Side-chain changes in a minibinder against a ferredoxin-type protein

The target is a 4Fe-4S ferredoxin-type domain-containing protein from Chloroflexota.

Target sequence: MSANGKNLTAPWHGVPREEIDWHPTVVAERCMGCGLCVTSCGRNVFAFNYETKKAVVANPLHCMVGCSTCGTICDRDAIEFPSPGYVRHLIQEKKILRDVKKTIRENPEIYAFRVKK

Starting binder sequence: SSISREELIELFRKGARLAKKMLKENPEYRADYQHVLNNFKIGLMFAKSGEMRKAKKIKDDIHNSMLEVKQGEPMSPEELEIVRELYES

This is the structural model for those sequences.
Amino acid sequence: MSANGKNLTAPWHGVPREEIDWHPTVVAERCMGCGLCVTSCGRNVFAFNYETKKAVVANPLHCMVGCSTCGTICDRDAIEFPSPGYVRHLIQEKKILRDVKKTIRENPEIYAFRVKK
Amino acid sequence: SSISREELIELFRKGARLAKKMLKENPEYRADYQHVLNNFKIGLMFAKSGEMRKAKKIKDDIHNSMLEVKQGEPMSPEELEIVRELYES
Repeated sequence: MSANGKNLTAPWHGVPREEIDWHPTVVAERCMGCGLCVTSCGRNVFAFNYETKKAVVANPLHCMVGCSTCGTICDRDAIEFPSPGYVRHLIQEKKILRDVKKTIRENPEIYAFRVKK
Repeated sequence: SSISREELIELFRKGARLAKKMLKENPEYRADYQHVLNNFKIGLMFAKSGEMRKAKKIKDDIHNSMLEVKQGEPMSPEELEIVRELYES
């Protein structure tokens, strides 16, 4: 409902989502139509084509950058992603490290190494 | 980083309970928290089956997904606790 329209294509670290080609691709020849990727993706990246009995990528820009869970769960290796090097290149190309340094500085509760408690 | 199977199962269960709570409390982030919840359930499935390499990959995906939900907005203390546990395990 309201959440679906608000942030599914939000910028990633200030980079407009439409400039980022991170999303799954379904290799139809290997897809056996189990539907697991369709039902497991909470961002509604996939839809199911009932005529071909295959998963399809309906909303590629909904994919969370860096997420590849659907590829991990597919027993047929039918789901492909850009390499992890794509995200590294994107970080360098878009020069986002200044904002990342600020994020680390402001969130030690998330990132600080924990020594004996 | 040598989390046991039992510890990872408990982390995923704890994470799923948190995600259900966040889903109820944050309707503006419904799709994101539903995605996080789904991933905790998938991770739990792999950990219970002993597929630890896959479970750990899902753990890393969940860590990323939780940080991406609110990108720059404050997380709750409960969310921060789970994010830390995901990172350190």

All structures and outcomes here are computed predictions, plausible but untested by experiment.

1. Glu28Asp + Arg84Tyr in the binder leaves computed binding about level. Asp28 meets target Gly5 and makes a backbone hydrogen bond with Lys6. Tyr84 removes a positive charge near target Arg114 and trades a hydrogen bond to the Glu109 backbone for one to the Tyr111 backbone. These exchanges bring no net gain, and the starting sequence remains the working design.

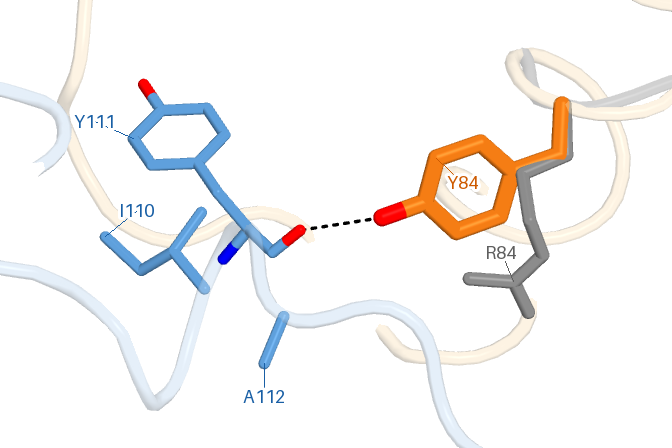
Arg84Tyr beside target Ile110, Tyr111 and Ala112, with the old side chain overlaid in gray, the new one orange and target residues blue. Each close-up shows one of several predicted models, with close polar atoms joined by dashes; the discussion ignores those that don't recur across predictions.

2. Ala31Tyr + Asn39His outperforms the starting design in silico and is carried forward. In the binder's second helix, Tyr31 offers target Leu8 a larger surface than alanine did. His39 keeps asparagine's contact with target Thr69 and adds a hydrogen bond to it. Either change could account for the gain.

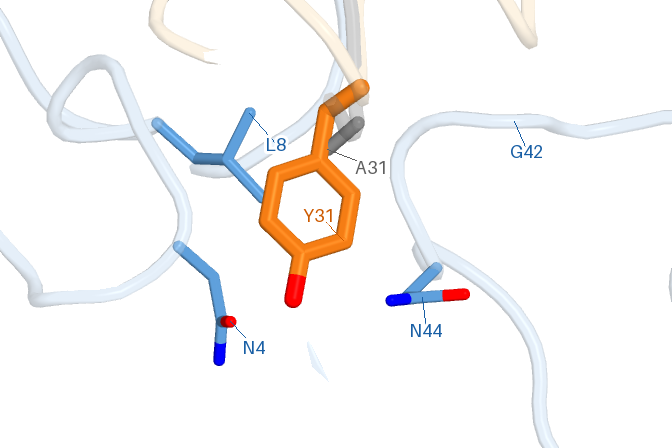
Ala31Tyr with target Asn4, Leu8, Gly42 and Asn44.

3. Glu88Asp makes little difference to predicted binding and is not kept. The shorter side chain in the fourth helix loses glutamate's salt bridge to target Arg114, suggesting that this charge pair contributes little.

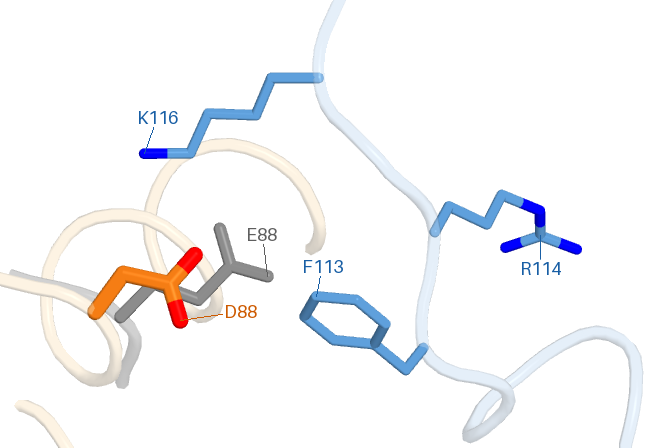
Glu88Asp near target Phe113, Arg114 and Lys116.

4. With Ile58Ser, predicted binding is far weaker. Isoleucine in the third helix rests against target Thr72, whereas the serine variant cannot be placed reliably on the target. A small polar residue probably removes nonpolar bulk that supports the interface or the binder's own fold.

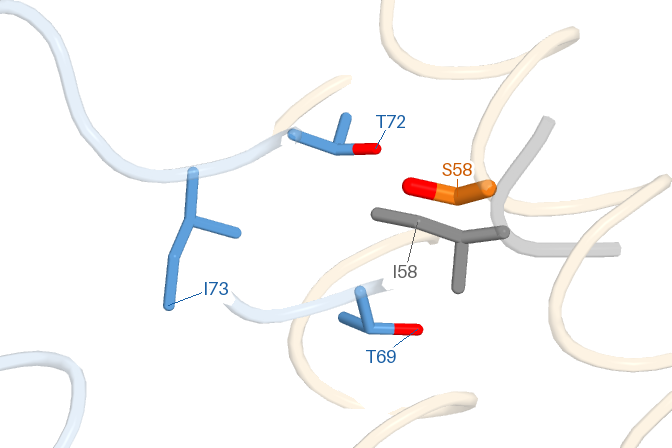
Ile58Ser with target Thr69, Thr72 and Ile73.

5. Glu68Asp underperforms the working design in silico. From the third helix, glutamate hydrogen-bonds to target Trp12 and His13 and lies against Met64. Aspartate has the same charge but is a carbon shorter and only grazes this area, so reach seems to matter while those bonds are present.

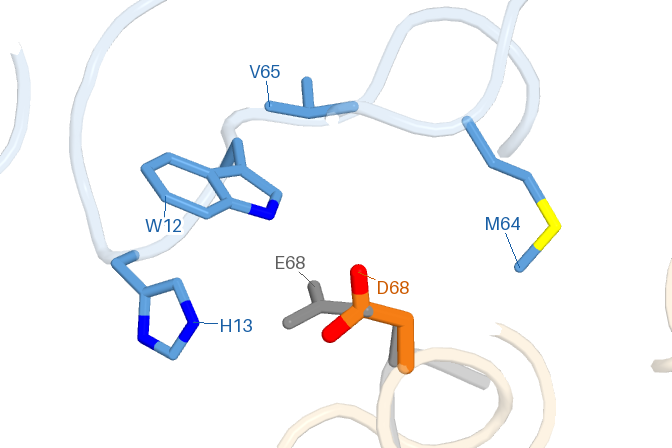
Glu68Asp beside target Trp12, His13, Met64 and Val65.

6. Asp32Ile + Phe46Met + Arg84Ser sends computed binding down. Isoleucine cannot replace aspartate's salt bridges to target Lys6 and Arg43. Met46 preserves the contact with target Ile73, and binder position 84 is hardly engaged before or after. The lost charge at 32 is a likely cause, though it is not isolated, and binder Glu68 also loses its hydrogen bonds.

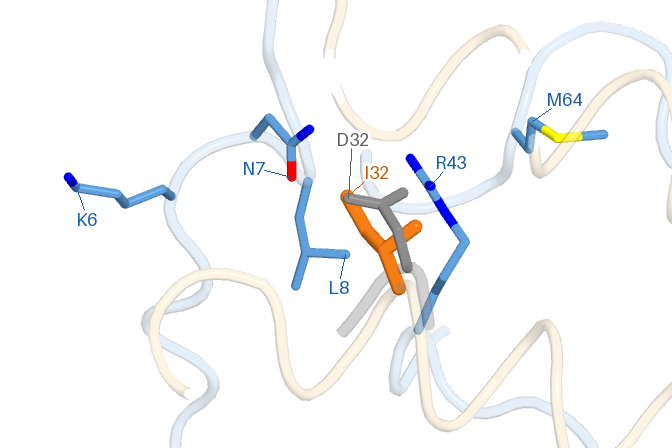
Asp32Ile among target Lys6, Leu8, Arg43 and Met64.

7. For Arg30Thr + Asn38Ala, computed binding goes down sharply, and no dependable bound arrangement emerges. In the working design, Arg30 touches target Asn4, while Asn38 sits against target Ser40 and hydrogen-bonds to its backbone. Alanine's side chain cannot make that bond, but either change could be responsible.

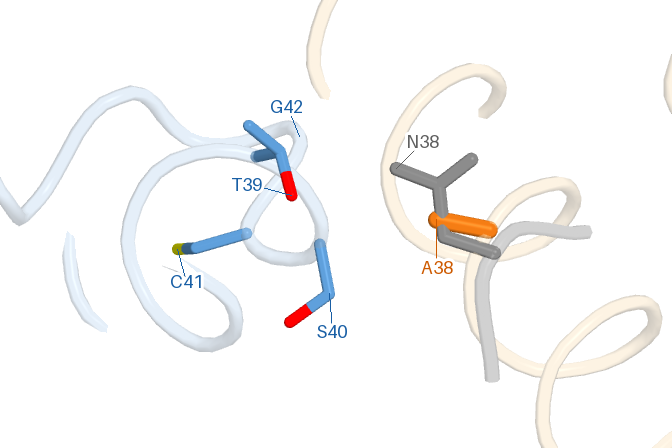
Asn38Ala alongside target Thr39, Ser40, Cys41 and Gly42.

8. Arg84Glu performs much like the working design in silico and is set aside. Arginine only brushes the target around Glu109 and Arg114, and glutamate finds no lasting partner. Tolerance of a charge reversal suggests that this fourth-helix position matters little.

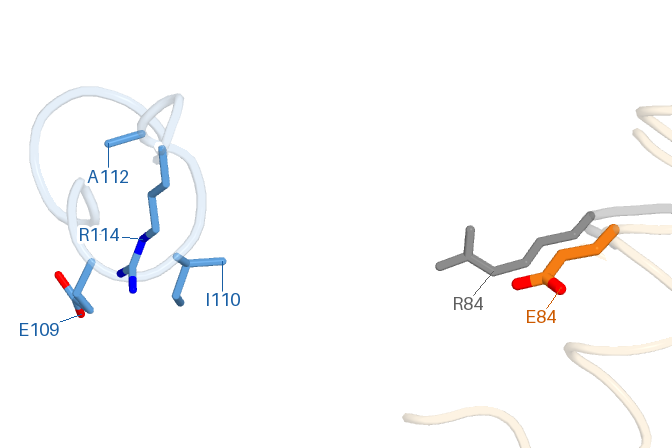
Arg84Glu near target Glu109, Ile110, Ala112 and Arg114.

9. Predicted binding is weaker with Glu68Asn + Glu73Tyr. Asn68 still touches target Met64 but lacks the hydrogen bonds to Trp12 and His13. In the binder's following loop, position 73 goes from grazing target Ile110 to having no stable contact. Shortening residue 68 again looks costly, although Tyr73 may share the blame.

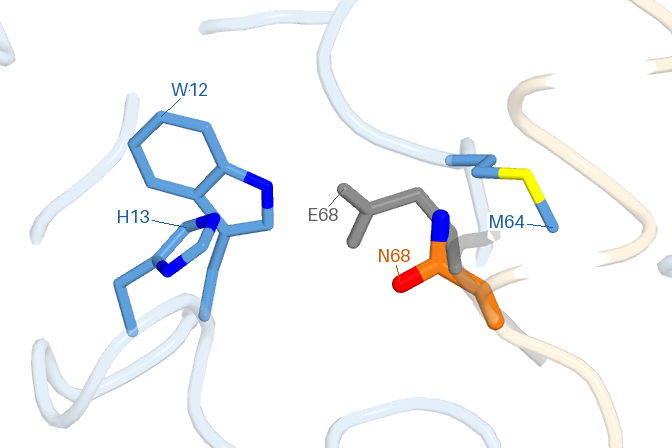
Glu68Asn with target Trp12, His13 and Met64.

10. With Glu51Arg, computed binding goes up, and this variant becomes the working design. Glutamate in this binder loop had no steady partner, while arginine forms a salt bridge with target Asp75. Nearby, binder Lys54 gains hydrogen bonds to the backbone of target Thr72 and Cys74. Presenting a positive charge to an acidic residue plausibly explains the improvement.

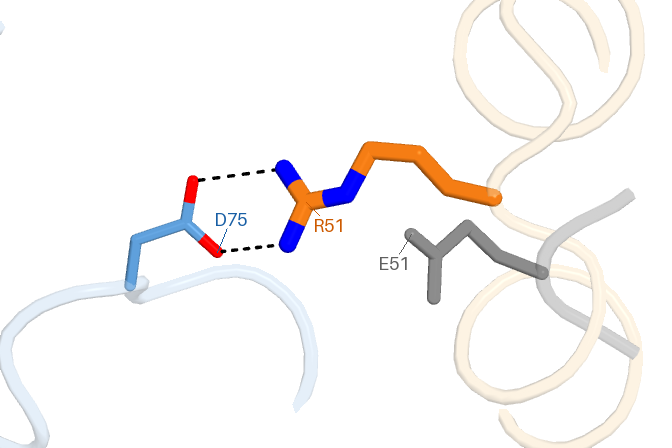
Glu51Arg and target Asp75.

11. His35Leu + Asp61Leu + Glu68Ile underperforms by a wide margin in silico. His35 had nestled against target Cys41, Gly42, Arg43 and Met64, hydrogen-bonding to the Gly42 backbone. Asp61 had bonded to target Thr72, and Glu68 to target Trp12. The nonpolar replacements cannot supply these bonds, which may be why the variant has no well-defined placement. Their separate costs are unknown.

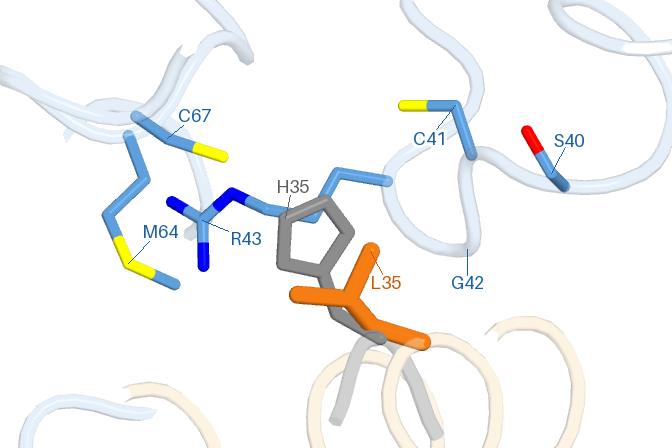
His35Leu among target Cys41, Gly42, Arg43 and Met64.

12. Lys54Phe + Lys57Thr makes predicted binding much weaker. Lys54, in the third helix, had a salt bridge to target Asp75 and hydrogen bonds to the Thr72 and Cys74 backbone. Phenylalanine holds no contact, and binder Arg51 loses its salt bridge too. Since Thr57 still touches target Thr72 as lysine did, position 54 is the likelier cause.

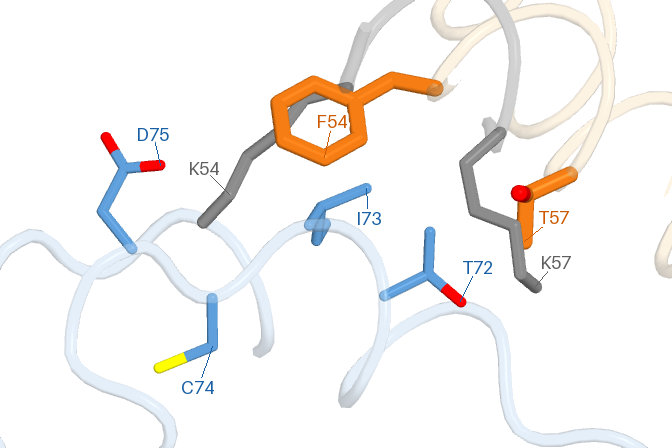
Lys54Phe + Lys57Thr with target Thr72, Ile73, Cys74 and Asp75.

13. Ser65Val leaves computed binding essentially unchanged and is not adopted. In the third helix, valine settles against target Met64 and Cys67, which serine scarcely reached. The nonpolar match looks suitable, but losses elsewhere, including binder Gln71's bond to the target His13 backbone, may offset it.

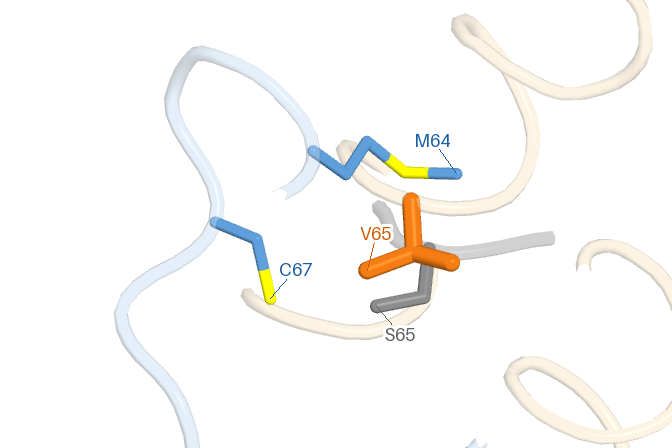
Ser65Val beside target Met64 and Cys67.

14. Computed binding goes down with Lys57His. Histidine retains lysine's contact with target Thr72 and adds a hydrogen bond to it. However, binder Asp61 shifts its bond from target Thr72 to Thr69, and binder His39 loses its own bond to Thr69. The new bond appears to come at the expense of the surrounding network.

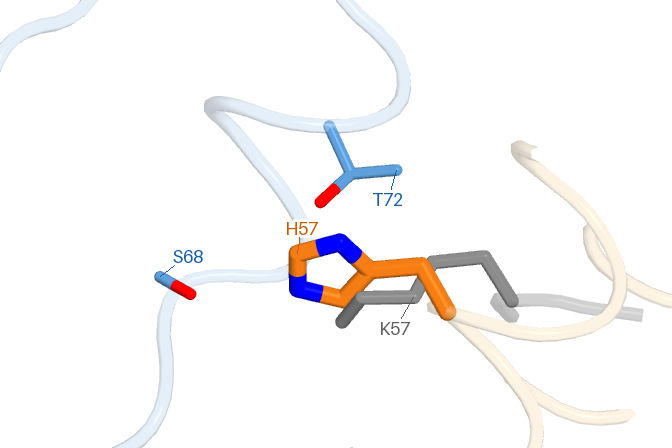
Lys57His with target Ser68 and Thr72.

15. Tyr29Asp + Ser65Val + Val69His gives stronger predicted binding, and all three changes enter the working design. Val65 again meets target Met64 and Cys67, and His69 reaches Met64 where valine had no steady contact. Asp29 gives up tyrosine's faint touch on target Asn4 and Gly5. Because Ser65Val alone was neutral, the gain seems to need at least one partner change, perhaps through fuller coverage of Met64.

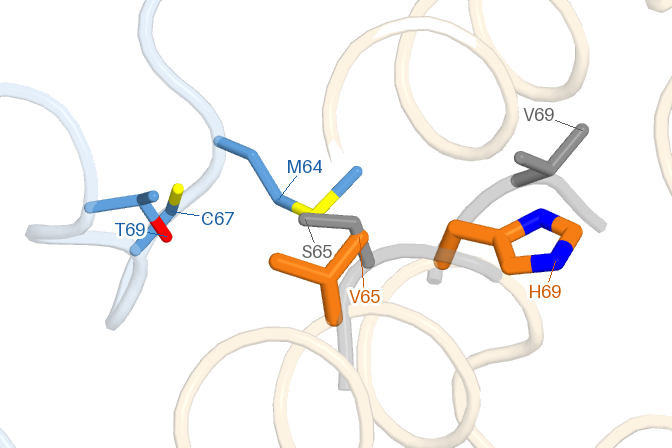
Ser65Val + Val69His with target Met64, Cys67 and Thr69.

16. Ile58Leu + Glu68Asp roughly matches the working design in silico and is not retained. Leu58 fits against target Thr69, Thr72 and Ile73, where isoleucine had only marginal contact, while Asp68 draws back from target Met64. Better packing may offset the shorter acid. Alternatively, shortening may cost less here because Glu68 already lacks its earlier hydrogen bonds.

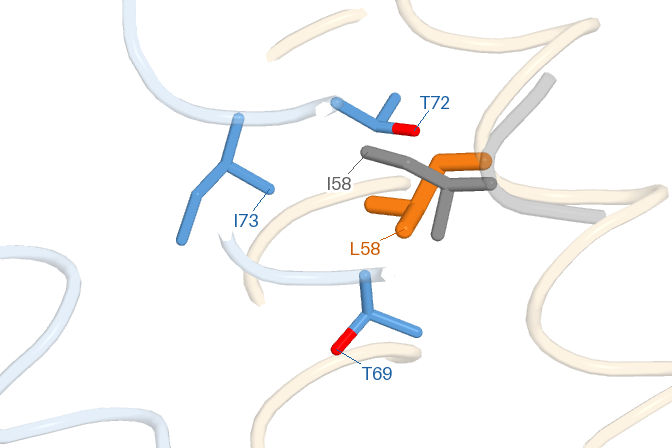
Ile58Leu with target Thr69, Thr72 and Ile73.

The best design is variant 15, which carries Tyr29Asp + Ala31Tyr + Asn39His + Glu51Arg + Ser65Val + Val69His. Its predicted binding is far stronger than that of the starting design, and its interface is modelled with confidence.

Final binder sequence: SSISREELIELFRKGARLAKKMLKENPEDRYDYQHVLNHFKIGLMFAKSGRMRKAKKIKDDIHNVMLEHKQGEPMSPEELEIVRELYES

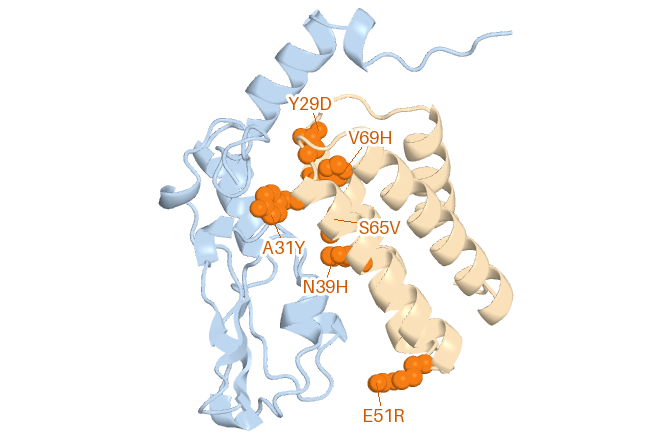
The final complex, with the target pale blue, the binder pale orange and side chains that differ from the start as orange spheres.

The predictions favor an interface carried by the binder's second and third helices and adjoining loops. Positive side chains at binder positions 51 and 54 suit target Asp75, and an acid at 32 suits target Arg43. Binder His35 and Asn38 supply hydrogen bonds to the target backbone between Thr39 and Gly42, while binder His39 and Asp61 bond to target Thr69 and Thr72.

Around this polar network, the favored design puts Tyr31 against target Leu8, nonpolar residues at 42 and 46 against target Ile73, and Val65 with His69 over target Met64. Position 58 appears to need a bulky aliphatic side chain, and glutamate is the safer choice at 68. Several of these preferences rest on combined changes or on modelled contacts alone.

The predictions discourage serine at 58, histidine at 57, and replacing hydrogen-bonding or salt-bridging side chains in the second and third helices with nonpolar ones. Binder positions 84 and 88 appear tolerant, with little to gain or lose.